# An antibody Fv against the protease Prp

The binder covers a stretch of helix, a strand and the neighboring loops on Prp, a ribosomal processing cysteine protease from Clostridia.

Target sequence: MHFIIWSDDQGRIRGFELSGHAGYADSGQDIVCAGVSALSIAACNGLEYFLSVAPKVQETDEHLTCELVGIPELELEKAQWILQTMTLGIEQIHSTYSQDYIFIDRRRWTPC

Starting Fv: VH: QVQLQESGAGLVKPSETLSLTCGVAGGSMSGYYWSWIRQPPGKGLEWIGEIYTSGKTNYNPSLKSRVTISVDTSKSQFSLKLSSVTAADTAVYYCARFGLGVVRGRRFDYWGQGTLVTVSS VL: DIQMTQSPSILSASVGDRVTITCRASQSINYYLAWYQQKPGKAPTLVIYDASNLQSGVPSRFSGTESGTEFTLTISSLQPDDFATYYCQQLYSKPFTFGQGTKLEIK

This is the structural model for those sequences.
Amino acid sequence: MHFIIWSDDQGRIRGFELSGHAGYADSGQDIVCAGVSALSIAACNGLEYFLSVAPKVQETDEHLTCELVGIPELELEKAQWILQTMTLGIEQIHSTYSQDYIFIDRRRWTPC
Amino acid sequence: QVQLQESGAGLVKPSETLSLTCGVAGGSMSGYYWSWIRQPPGKGLEWIGEIYTSGKTNYNPSLKSRVTISVDTSKSQFSLKLSSVTAADTAVYYCARFGLGVVRGRRFDYWGQGTLVTVSS
Amino acid sequence: DIQMTQSPSILSASVGDRVTITCRASQSINYYLAWYQQKPGKAPTLVIYDASNLQSGVPSRFSGTESGTEFTLTISSLQPDDFATYYCQQLYSKPFTFGQGTKLEIK
């Protein structure tokens, strides 16, 4: 399972990407996949709940992207609380169930 | 099946307060926004605002100073109050359910049948 | 506020025709667009959500597409039950705004 975090020049998370399968157990019984998926979905829903614009979300089988597009500058702090909480949770799963199930990658977000 | 039904007075005098209640049957209110949408006779649709079961509201800025939406989850109901009404507020008023993104899909999937409110002397 | 502009305002067609209705957003709204059908004296009913997803119970002759800020509702073979007014709605940014409507009439 690959988790990518996109951050701007100020270190603020502007988006994330989740792809693949953890391989801890079969689909539907994999608690690593279920935990990461629950955190990622909760973050997307939290952004939608608290912000004035919806995040740009794309979901397919085993692939999820979430990007802050057109978000007012005043709302970026709220977005960070949600996204950093998600990231802390995913990092905790990563350390708890062996690093071989989740690969965490941090990349630079650029406009456009 | 979720069912929504508007109720309240169909005639309101100018400068008074329009007050409607929506009853929700056949499902839990949790996990959705509950919304009011109106349509003047022969005209298009206007989103008035919404409430979540936490009490969090969002209002159309064009109406914000006059709108109050409230929820009573123990009665499975939510309400609209629109103050200082004029003839321009004459419309069919709908209540509707809005689903959140990834889990629910962003859409108004259930609507009440609508109730006409006329603002007249 | 995001303005939604529908065209045409009125569309005359016959049973069996392929019809298209267009909705244009004043800015990017991602794919967060819904289409509703409304018959006289009735509440709107959901047809399409997320630009292209068919609501459960809606006939497969209805479809939606997007290109940039332009969204299209298509009915592949018009049936008598399809004569109604159609509205698009953006669900990206509050307030959630509707197009002005397209009345689909029998020719």
């Amino acid at each position: 399972m690959h988790f990518i975090i996109w951050s701007d020049d100020q270190g603020r998370i502007r988006g994330f990407e989740l792809s693949g399968h953890a391989g801890y157990a079969d689909s539907g019984q994999d608690i690593v996949c279920a935990g990461v998926s629950a955190l990622s979905i909760a973050a997307c829903n939290g952004l939608e709940y608290f912000l004035s614009v919806a995040p740009k979300v794309q979901e397919t089988d085993e692939h999820l992207t979430c990007e802050l597009v057109g978000i007012p500058e005043l709302e970026l702090e709220k977005a960070q609380w949600i996204l950093q909480t998600m990231t802390l949770g995913i990092e905790q799963i990563h350390s708890t169930y062996s690093q071989d199930y989740i690969f965490i990658d941090r990349r630079r977000w650029t406009p456009c | 099946q979720v069912q929504l039904q508007e109720s309240g007075a169909g005639l309101v005098k100018p400068s008074e307060t329009l007050s409607l209640t929506c009853g929700v049957a056949g499902g839990s209110m949790s996990g959705y926004y509950w919304s009011w949408i109106r349509q003047p006779p022969g005209k298009g649709l206007e989103w008035i605002g919404e409430i979540y079961t936490s009490g969090k509201t969002n209002y159309n800025p064009s109406l914000k100073s006059r709108v109050t939406i409230s929820v009573d989850t123990s009665k499975s109901q939510f309400s609209l109050k629109l103050s200082s009404v004029t003839a321009a507020d004459t419309a069919v008023y709908y209540c509707a359910r809005f689903g959140l993104g990834v889990v629910r899909g962003r859409r108004f999937d259930y609507w009440g049948q609508g109730t006409l409110v006329t603002v007249s002397s | 506020d995001i303005q939604m502009t529908q065209s045409p305002s009125i569309l005359s067609a016959s049973v069996g025709d392929r019809v298209t209705i267009t909705c244009r957003a004043s800015q990017s709204i991602n794919y967060y667009l819904a289409w509703y059908q409304q018959k006289p004296g009735k509440a709107p009913t959901l047809v399409i959500y997320d630009a292209s997803n068919l609501q459960s119970g809606v006939p497969s002759r209805f479809s939606g597409t997007e290109s940039g800020t332009e969204f299209t509702l298509t009915i592949s073979s018009l049936q008598p039950d399809d004569f109604a007014t159609y509205y698009c709605q953006q669900l990206y940014s509050k307030p959630f705004t509707f197009g002005q409507g397209t009345k689909l009439e029998i020719k």

The target helix carries I41, C44, N45, E48 and Y49. A loop from L51 to P55 leads into the strand K56 to E59, with V69 and G70 nearby. Binder residues are marked VH or VL, and unmarked residues are the target's. Numbering is sequential along each chain and follows no antibody scheme.

Every structure and outcome here is predicted, and none is measured. Each round alters the baseline, meaning the best design so far.

## The helix and its surroundings

Q: VH K56 lies against Y49 and hydrogen-bonds to its backbone, and VL Y31 does the same with V57. What follows from VH K56Q with VL Y31I?

A: Predicted binding is greatly reduced, and no reliable pose emerges. Glutamine lacks lysine's charge and isoleucine lacks tyrosine's hydroxyl, so either change could be responsible.

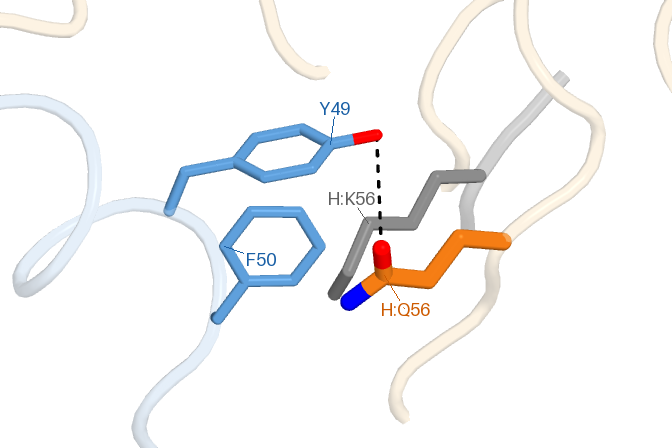
VH K56Q beside Y49 and F50, with the old side chain gray, the new one orange and target residues blue. Throughout, dashed lines are the polar contacts of just the one model drawn; some don't hold up in repeat predictions, and the text doesn't count them.

Q: VH Y52 and VH K56 both rest on Y49. How does the pair VH Y52K and VH K56R fare?

A: It is computed to be strongly unfavorable. The Fv cannot be placed with confidence, perhaps because an aromatic contact is removed and two positive charges sit close together.

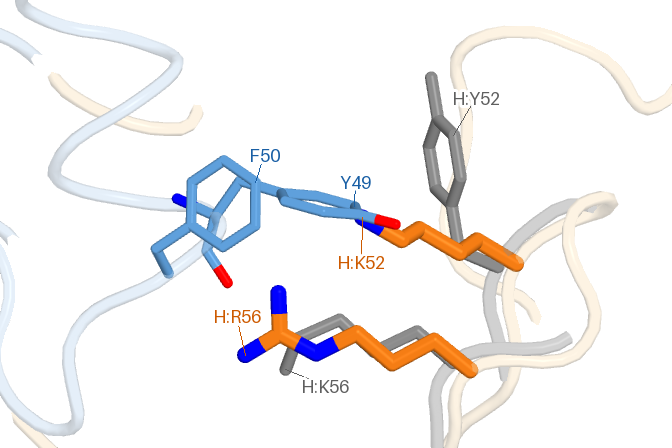
VH Y52K and VH K56R near Y49 and F50, with the variant laid onto the earlier design's pose.

Q: VH G101 hydrogen-bonds to E48 through its backbone, while VL F96 has no lasting target contact. What do VH G101L and VL F96L do?

A: Predicted binding is improved, and both changes enter the baseline. VH L101 nestles against E48, P55 and V57, and its backbone bonds to N45. VL L96 stays out of steady contact. Elsewhere, VL K94 gains a salt bridge to E48 and VH Y33 leaves Y49. Filling the space between helix and strand plausibly helps, although this round cannot separate the two changes.

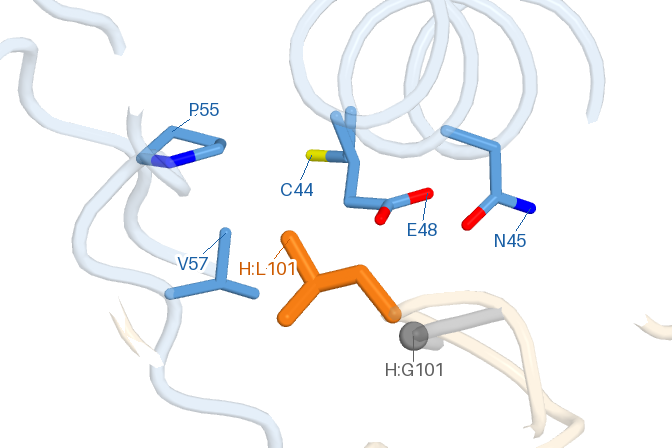
VH G101L among C44, N45, E48, P55 and V57.

Q: VH K56 holds Y49, and VL N30 leans on the target's own K56. What happens with VH K56I and VL N30D?

A: The pair is predicted to be deleterious. VH I56 contacts Y49 and F50 and makes a backbone hydrogen bond to Y49, but VL D30 only grazes target K56 despite their opposite charges. The VL K94 salt bridge goes, as do the contacts of VL Y31 with Q58 and VL Y32 with P55. VH Y33 returns to Y49, but the looser VL grip may outweigh that.

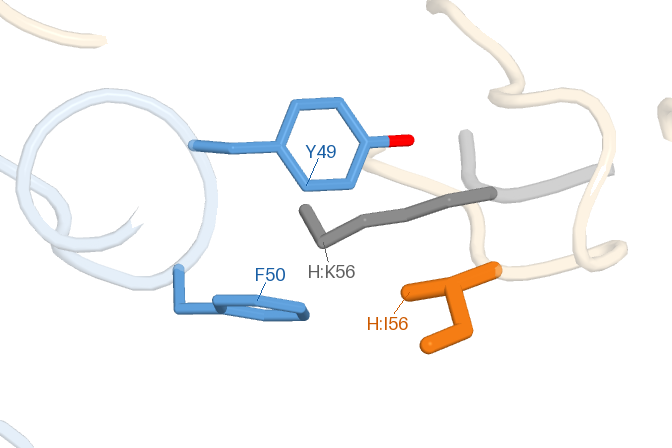
VH K56I next to Y49 and F50.

Q: VH K56G alone removes the side chain that lies along Y49. What is the effect?

A: Predicted binding is sharply reduced, leaving no dependable pose. The lysine's packing and hydrogen bond probably anchor this edge, and glycine may also loosen the loop.

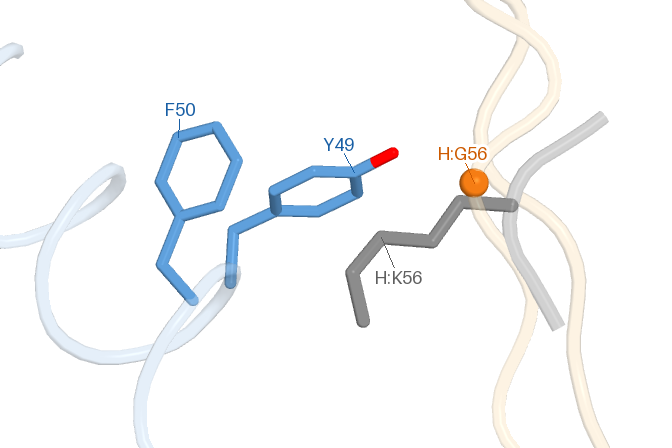
VH K56G next to Y49 and F50.

Q: VH L101 touches E48, P55 and V57 and bonds to N45. How does VH L101S compare?

A: It is computed to be unfavorable. Serine hardly reaches N45, and both the VH V102 backbone bond to N45 and the VL K94 salt bridge disappear. This single change suggests that leucine's nonpolar bulk seats the loop and supports neighboring contacts.

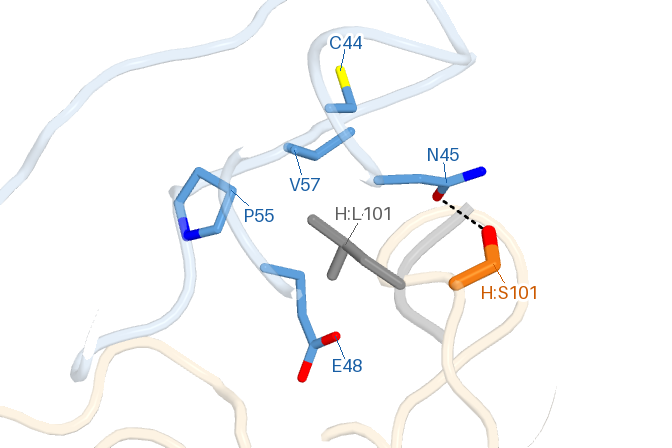
VH L101S among C44, N45, E48, P55 and V57.

## The target loops and the Y49 edge

Q: VL S93 brushes S52 and V53, and VH K56 sits on Y49. What comes of VL S93Y with VH K56I?

A: The combination is predicted to be highly deleterious. Without a trustworthy pose, contacts cannot show whether the larger tyrosine contributes to the loss.

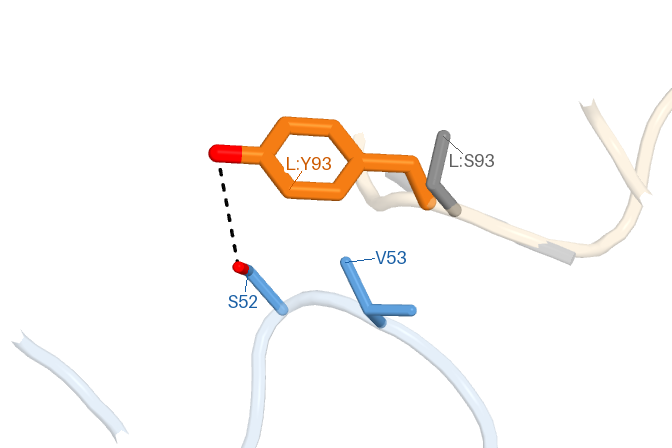
VL S93Y beside S52 and V53.

Q: VL Y32 covers A54 and P55 and bonds to the backbones of P55 and V57. VL Y92 covers V53 and A54 and bonds to the backbones of A54 and V69. What about VL Y32P with VL Y92V?

A: Predicted binding is reduced. VL P32 makes no persistent contact, and VL V92 keeps only the backbone-to-backbone bond with A54. New contacts from VH L100 to N45 and VH V103 to I41 apparently cannot replace the tyrosines, whose rings can pack while their hydroxyls reach exposed backbone.

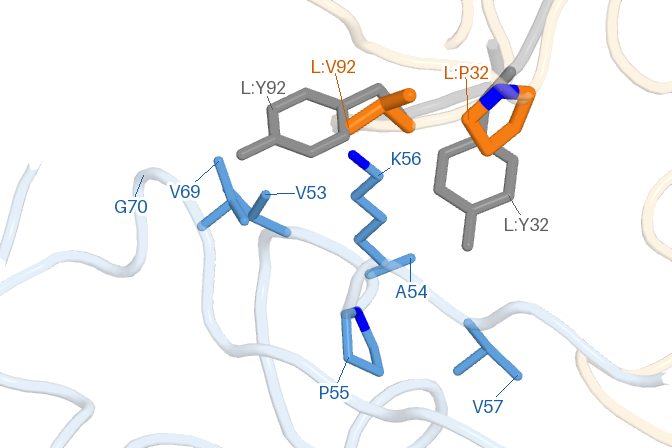
VL Y32P and VL Y92V along V53 to V57, with V69 and G70.

Q: VH K56 offers Y49 both packing and a hydrogen bond. What does VH K56I do by itself?

A: It is computed to be strongly unfavorable, with no convincing pose. Branched isoleucine presumably cannot reproduce lysine's long reach and polar tip. The contacts do not explain why the loss is milder alongside VL N30D.

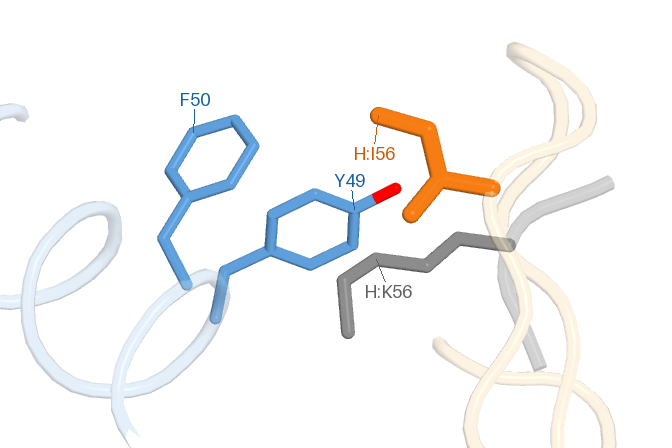
VH K56I with Y49 and F50.

Q: VL N30 rests against target K56. How does VL N30L fare?

A: The change is predicted to be beneficial and joins the baseline. Leucine keeps the K56 contact and adds V69, probably because a nonpolar side chain suits both valine and lysine's hydrocarbon stem. VH Y33 gains a hydrogen bond to E48, while VL Y32 loses its packing against P55 and VL K94 its backbone bond with S52.

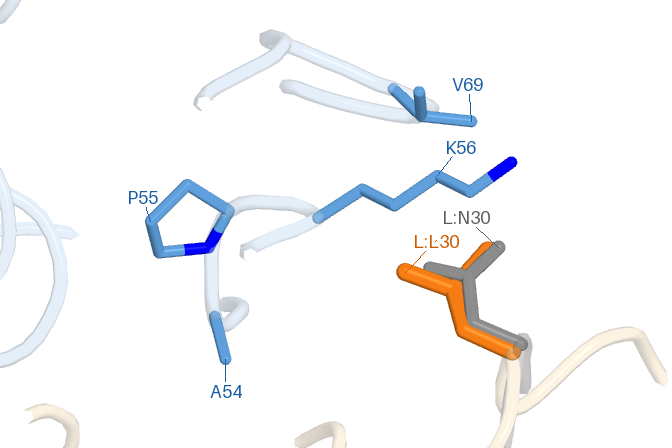
VL N30L near A54, P55, K56 and V69.

Q: VH Y52 lies against Y49. What is the result of VH Y52L?

A: Predicted binding is greatly reduced, and the pose becomes uncertain. Hydrophobic character alone seems insufficient here, and Y49 may need the broad face of a ring as its partner.

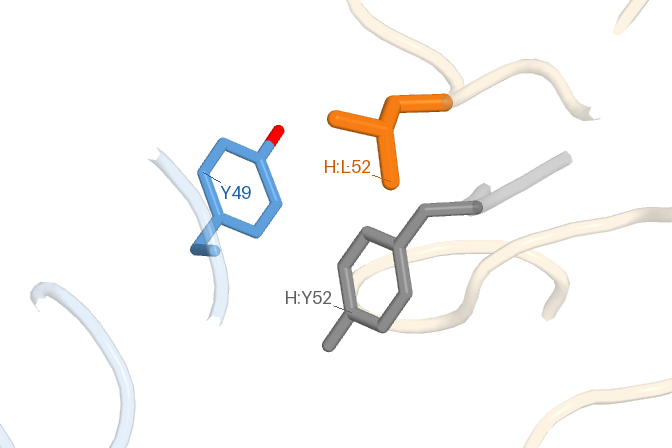
VH Y52L beside Y49.

## The helix face under CDR-H3

Q: VH V102 contacts I41 and C44, with a backbone bond to N45. VL Y32 contacts A54 and bonds to the P55 and V57 backbones. What do VH V102N and VL Y32L do?

A: Together they are predicted to be severely deleterious. VH N102 only skims I41 and N45, VL L32 scarcely meets A54, and VH Y33 loses its bond to E48. A polar group on a nonpolar patch and a missing hydroxyl could both contribute.

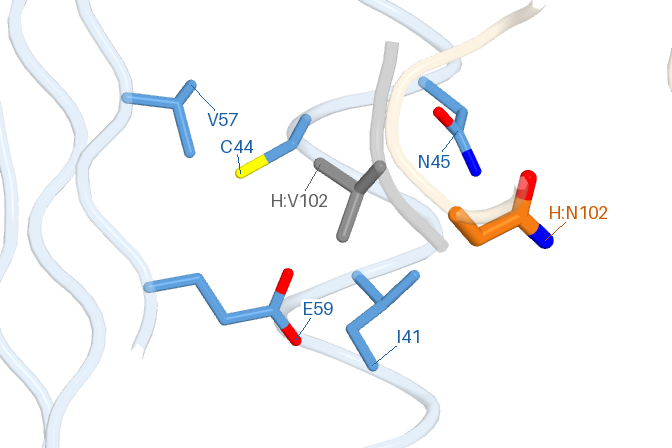
VH V102N among I41, C44, N45, V57 and E59.

Q: Neither VH F98 nor VH F108 touches the target consistently. What follows from VH F98R with VH F108T?

A: The pair is computed to be favorable and is carried into the baseline. VH R98 forms a salt bridge with E48, while VH T108 makes no steady contact. VH L100 now meets N45, and the VH L101 backbone bonds to E48. VL K94 trades its E48 salt bridge for a bond to that residue's backbone, and VH Y33 loses its E48 bond. The new charge pair is a likely reason, though neither change is tested alone.

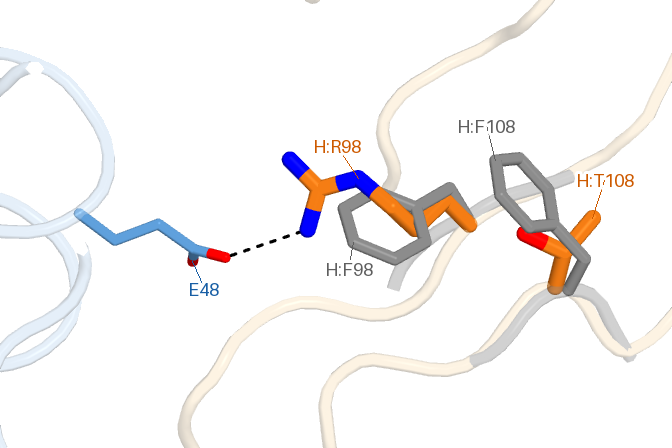
VH F98R and VH F108T with E48.

Q: VH L100 sits against N45. What does VH L100R do?

A: Predicted binding is essentially unchanged, so the baseline keeps leucine. Arginine lies against N45 too and gains no salt bridge, which suggests that either side chain supplies enough packing.

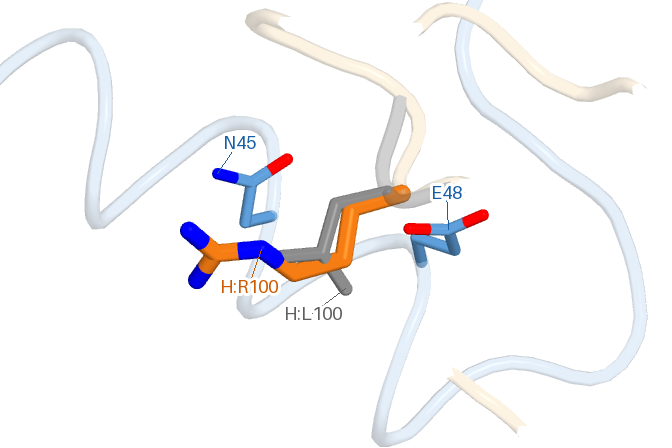
VH L100R near N45 and E48.

Q: VH V102 covers I41 and C44, and VL K94 bonds to the backbones of E48, L51 and S52. How do VH V102N and VL K94G fare?

A: They are predicted to be deleterious. VH N102 touches I41 and bonds to N45 but gives up C44, and VL G94 merely brushes S52. VH L100 shifts from N45 to E48, VL Y92 gains packing with A54, and VL S93 bonds to the S52 backbone. These gains apparently fall short of what valine and lysine provide together.

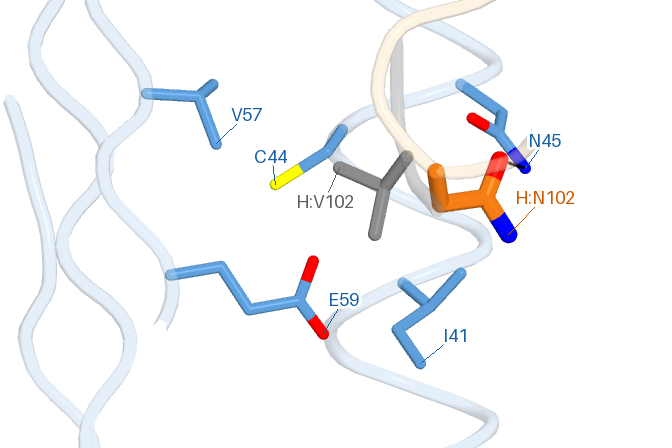
VH V102N with I41, C44, N45, V57 and E59.

Q: VH Y33 only grazes E48 and Y49, while VL K94 holds the backbone where the helix ends. What happens with VH Y33M and VL K94N?

A: Predicted binding is steeply reduced. VH M33 settles against Y49, VL N94 retains only the backbone bond with S52, and VH L100 leaves N45. Asparagine is probably too short to reach E48 and L51, but losing the tyrosine may also matter.

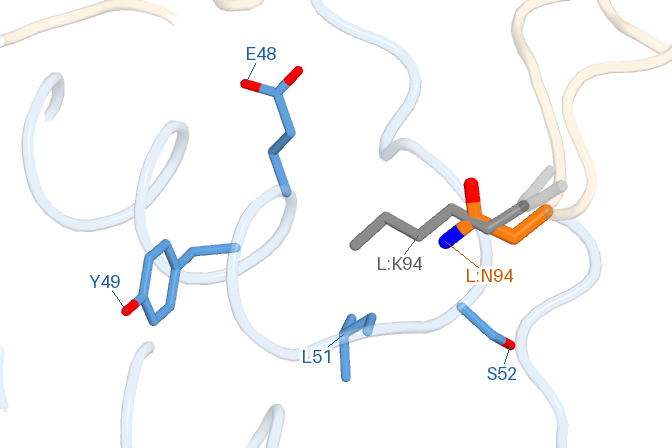
VL K94N near E48, Y49, L51 and S52.

Q: VH L101 fits among C44, E48, P55 and V57, and VL Y31 bonds to the V57 backbone. What is the effect of VH L101K with VL Y31N?

A: The pair is computed to be unfavorable. VH K101 makes only glancing contact with N45 and E48, and VL N31 has no stable partner, although VH L100 gains contact with E48. Like serine, lysine seems ill suited to this largely nonpolar space, but the lost tyrosine bond could share the blame.

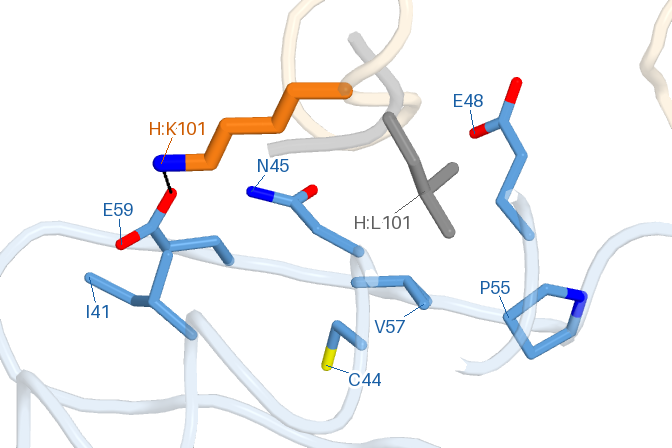
VH L101K among I41, C44, N45, E48, P55, V57 and E59.

## The whole interface

The best design carries VH F98R, VH G101L, VH F108T, VL N30L and VL F96L. Its predicted binding is greatly improved over the start, and its interface is modelled with confidence.

Final Fv: VH: QVQLQESGAGLVKPSETLSLTCGVAGGSMSGYYWSWIRQPPGKGLEWIGEIYTSGKTNYNPSLKSRVTISVDTSKSQFSLKLSSVTAADTAVYYCARRGLLVVRGRRTDYWGQGTLVTVSS VL: DIQMTQSPSILSASVGDRVTITCRASQSILYYLAWYQQKPGKAPTLVIYDASNLQSGVPSRFSGTESGTEFTLTISSLQPDDFATYYCQQLYSKPLTFGQGTKLEIK

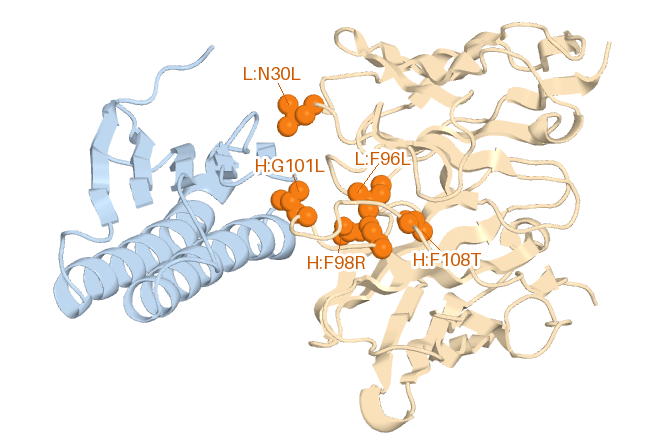
The final complex, with the target pale blue, the binder pale orange and side chains that differ from the start as orange spheres.

At Y49, the predictions favor tyrosine at VH 52 and lysine at VH 56. They favor nonpolar leucines at VH 101, between helix and strand, and at VL 30, against target K56 and V69. Single changes support each of these, and VH 100 accepts either leucine or arginine.

Paired changes give less direct support for arginine at VH 98, which joins VH R106 around E48, and for valine at VH 102 over I41 and C44. They also point to side chains that reach the target's backbone: tyrosines at VL 31, VL 32 and VL 92, and lysine at VL 94. The predictions argue against placing polar groups on the nonpolar patches and against trimming the rings and long side chains that hold Y49 and the exposed backbone.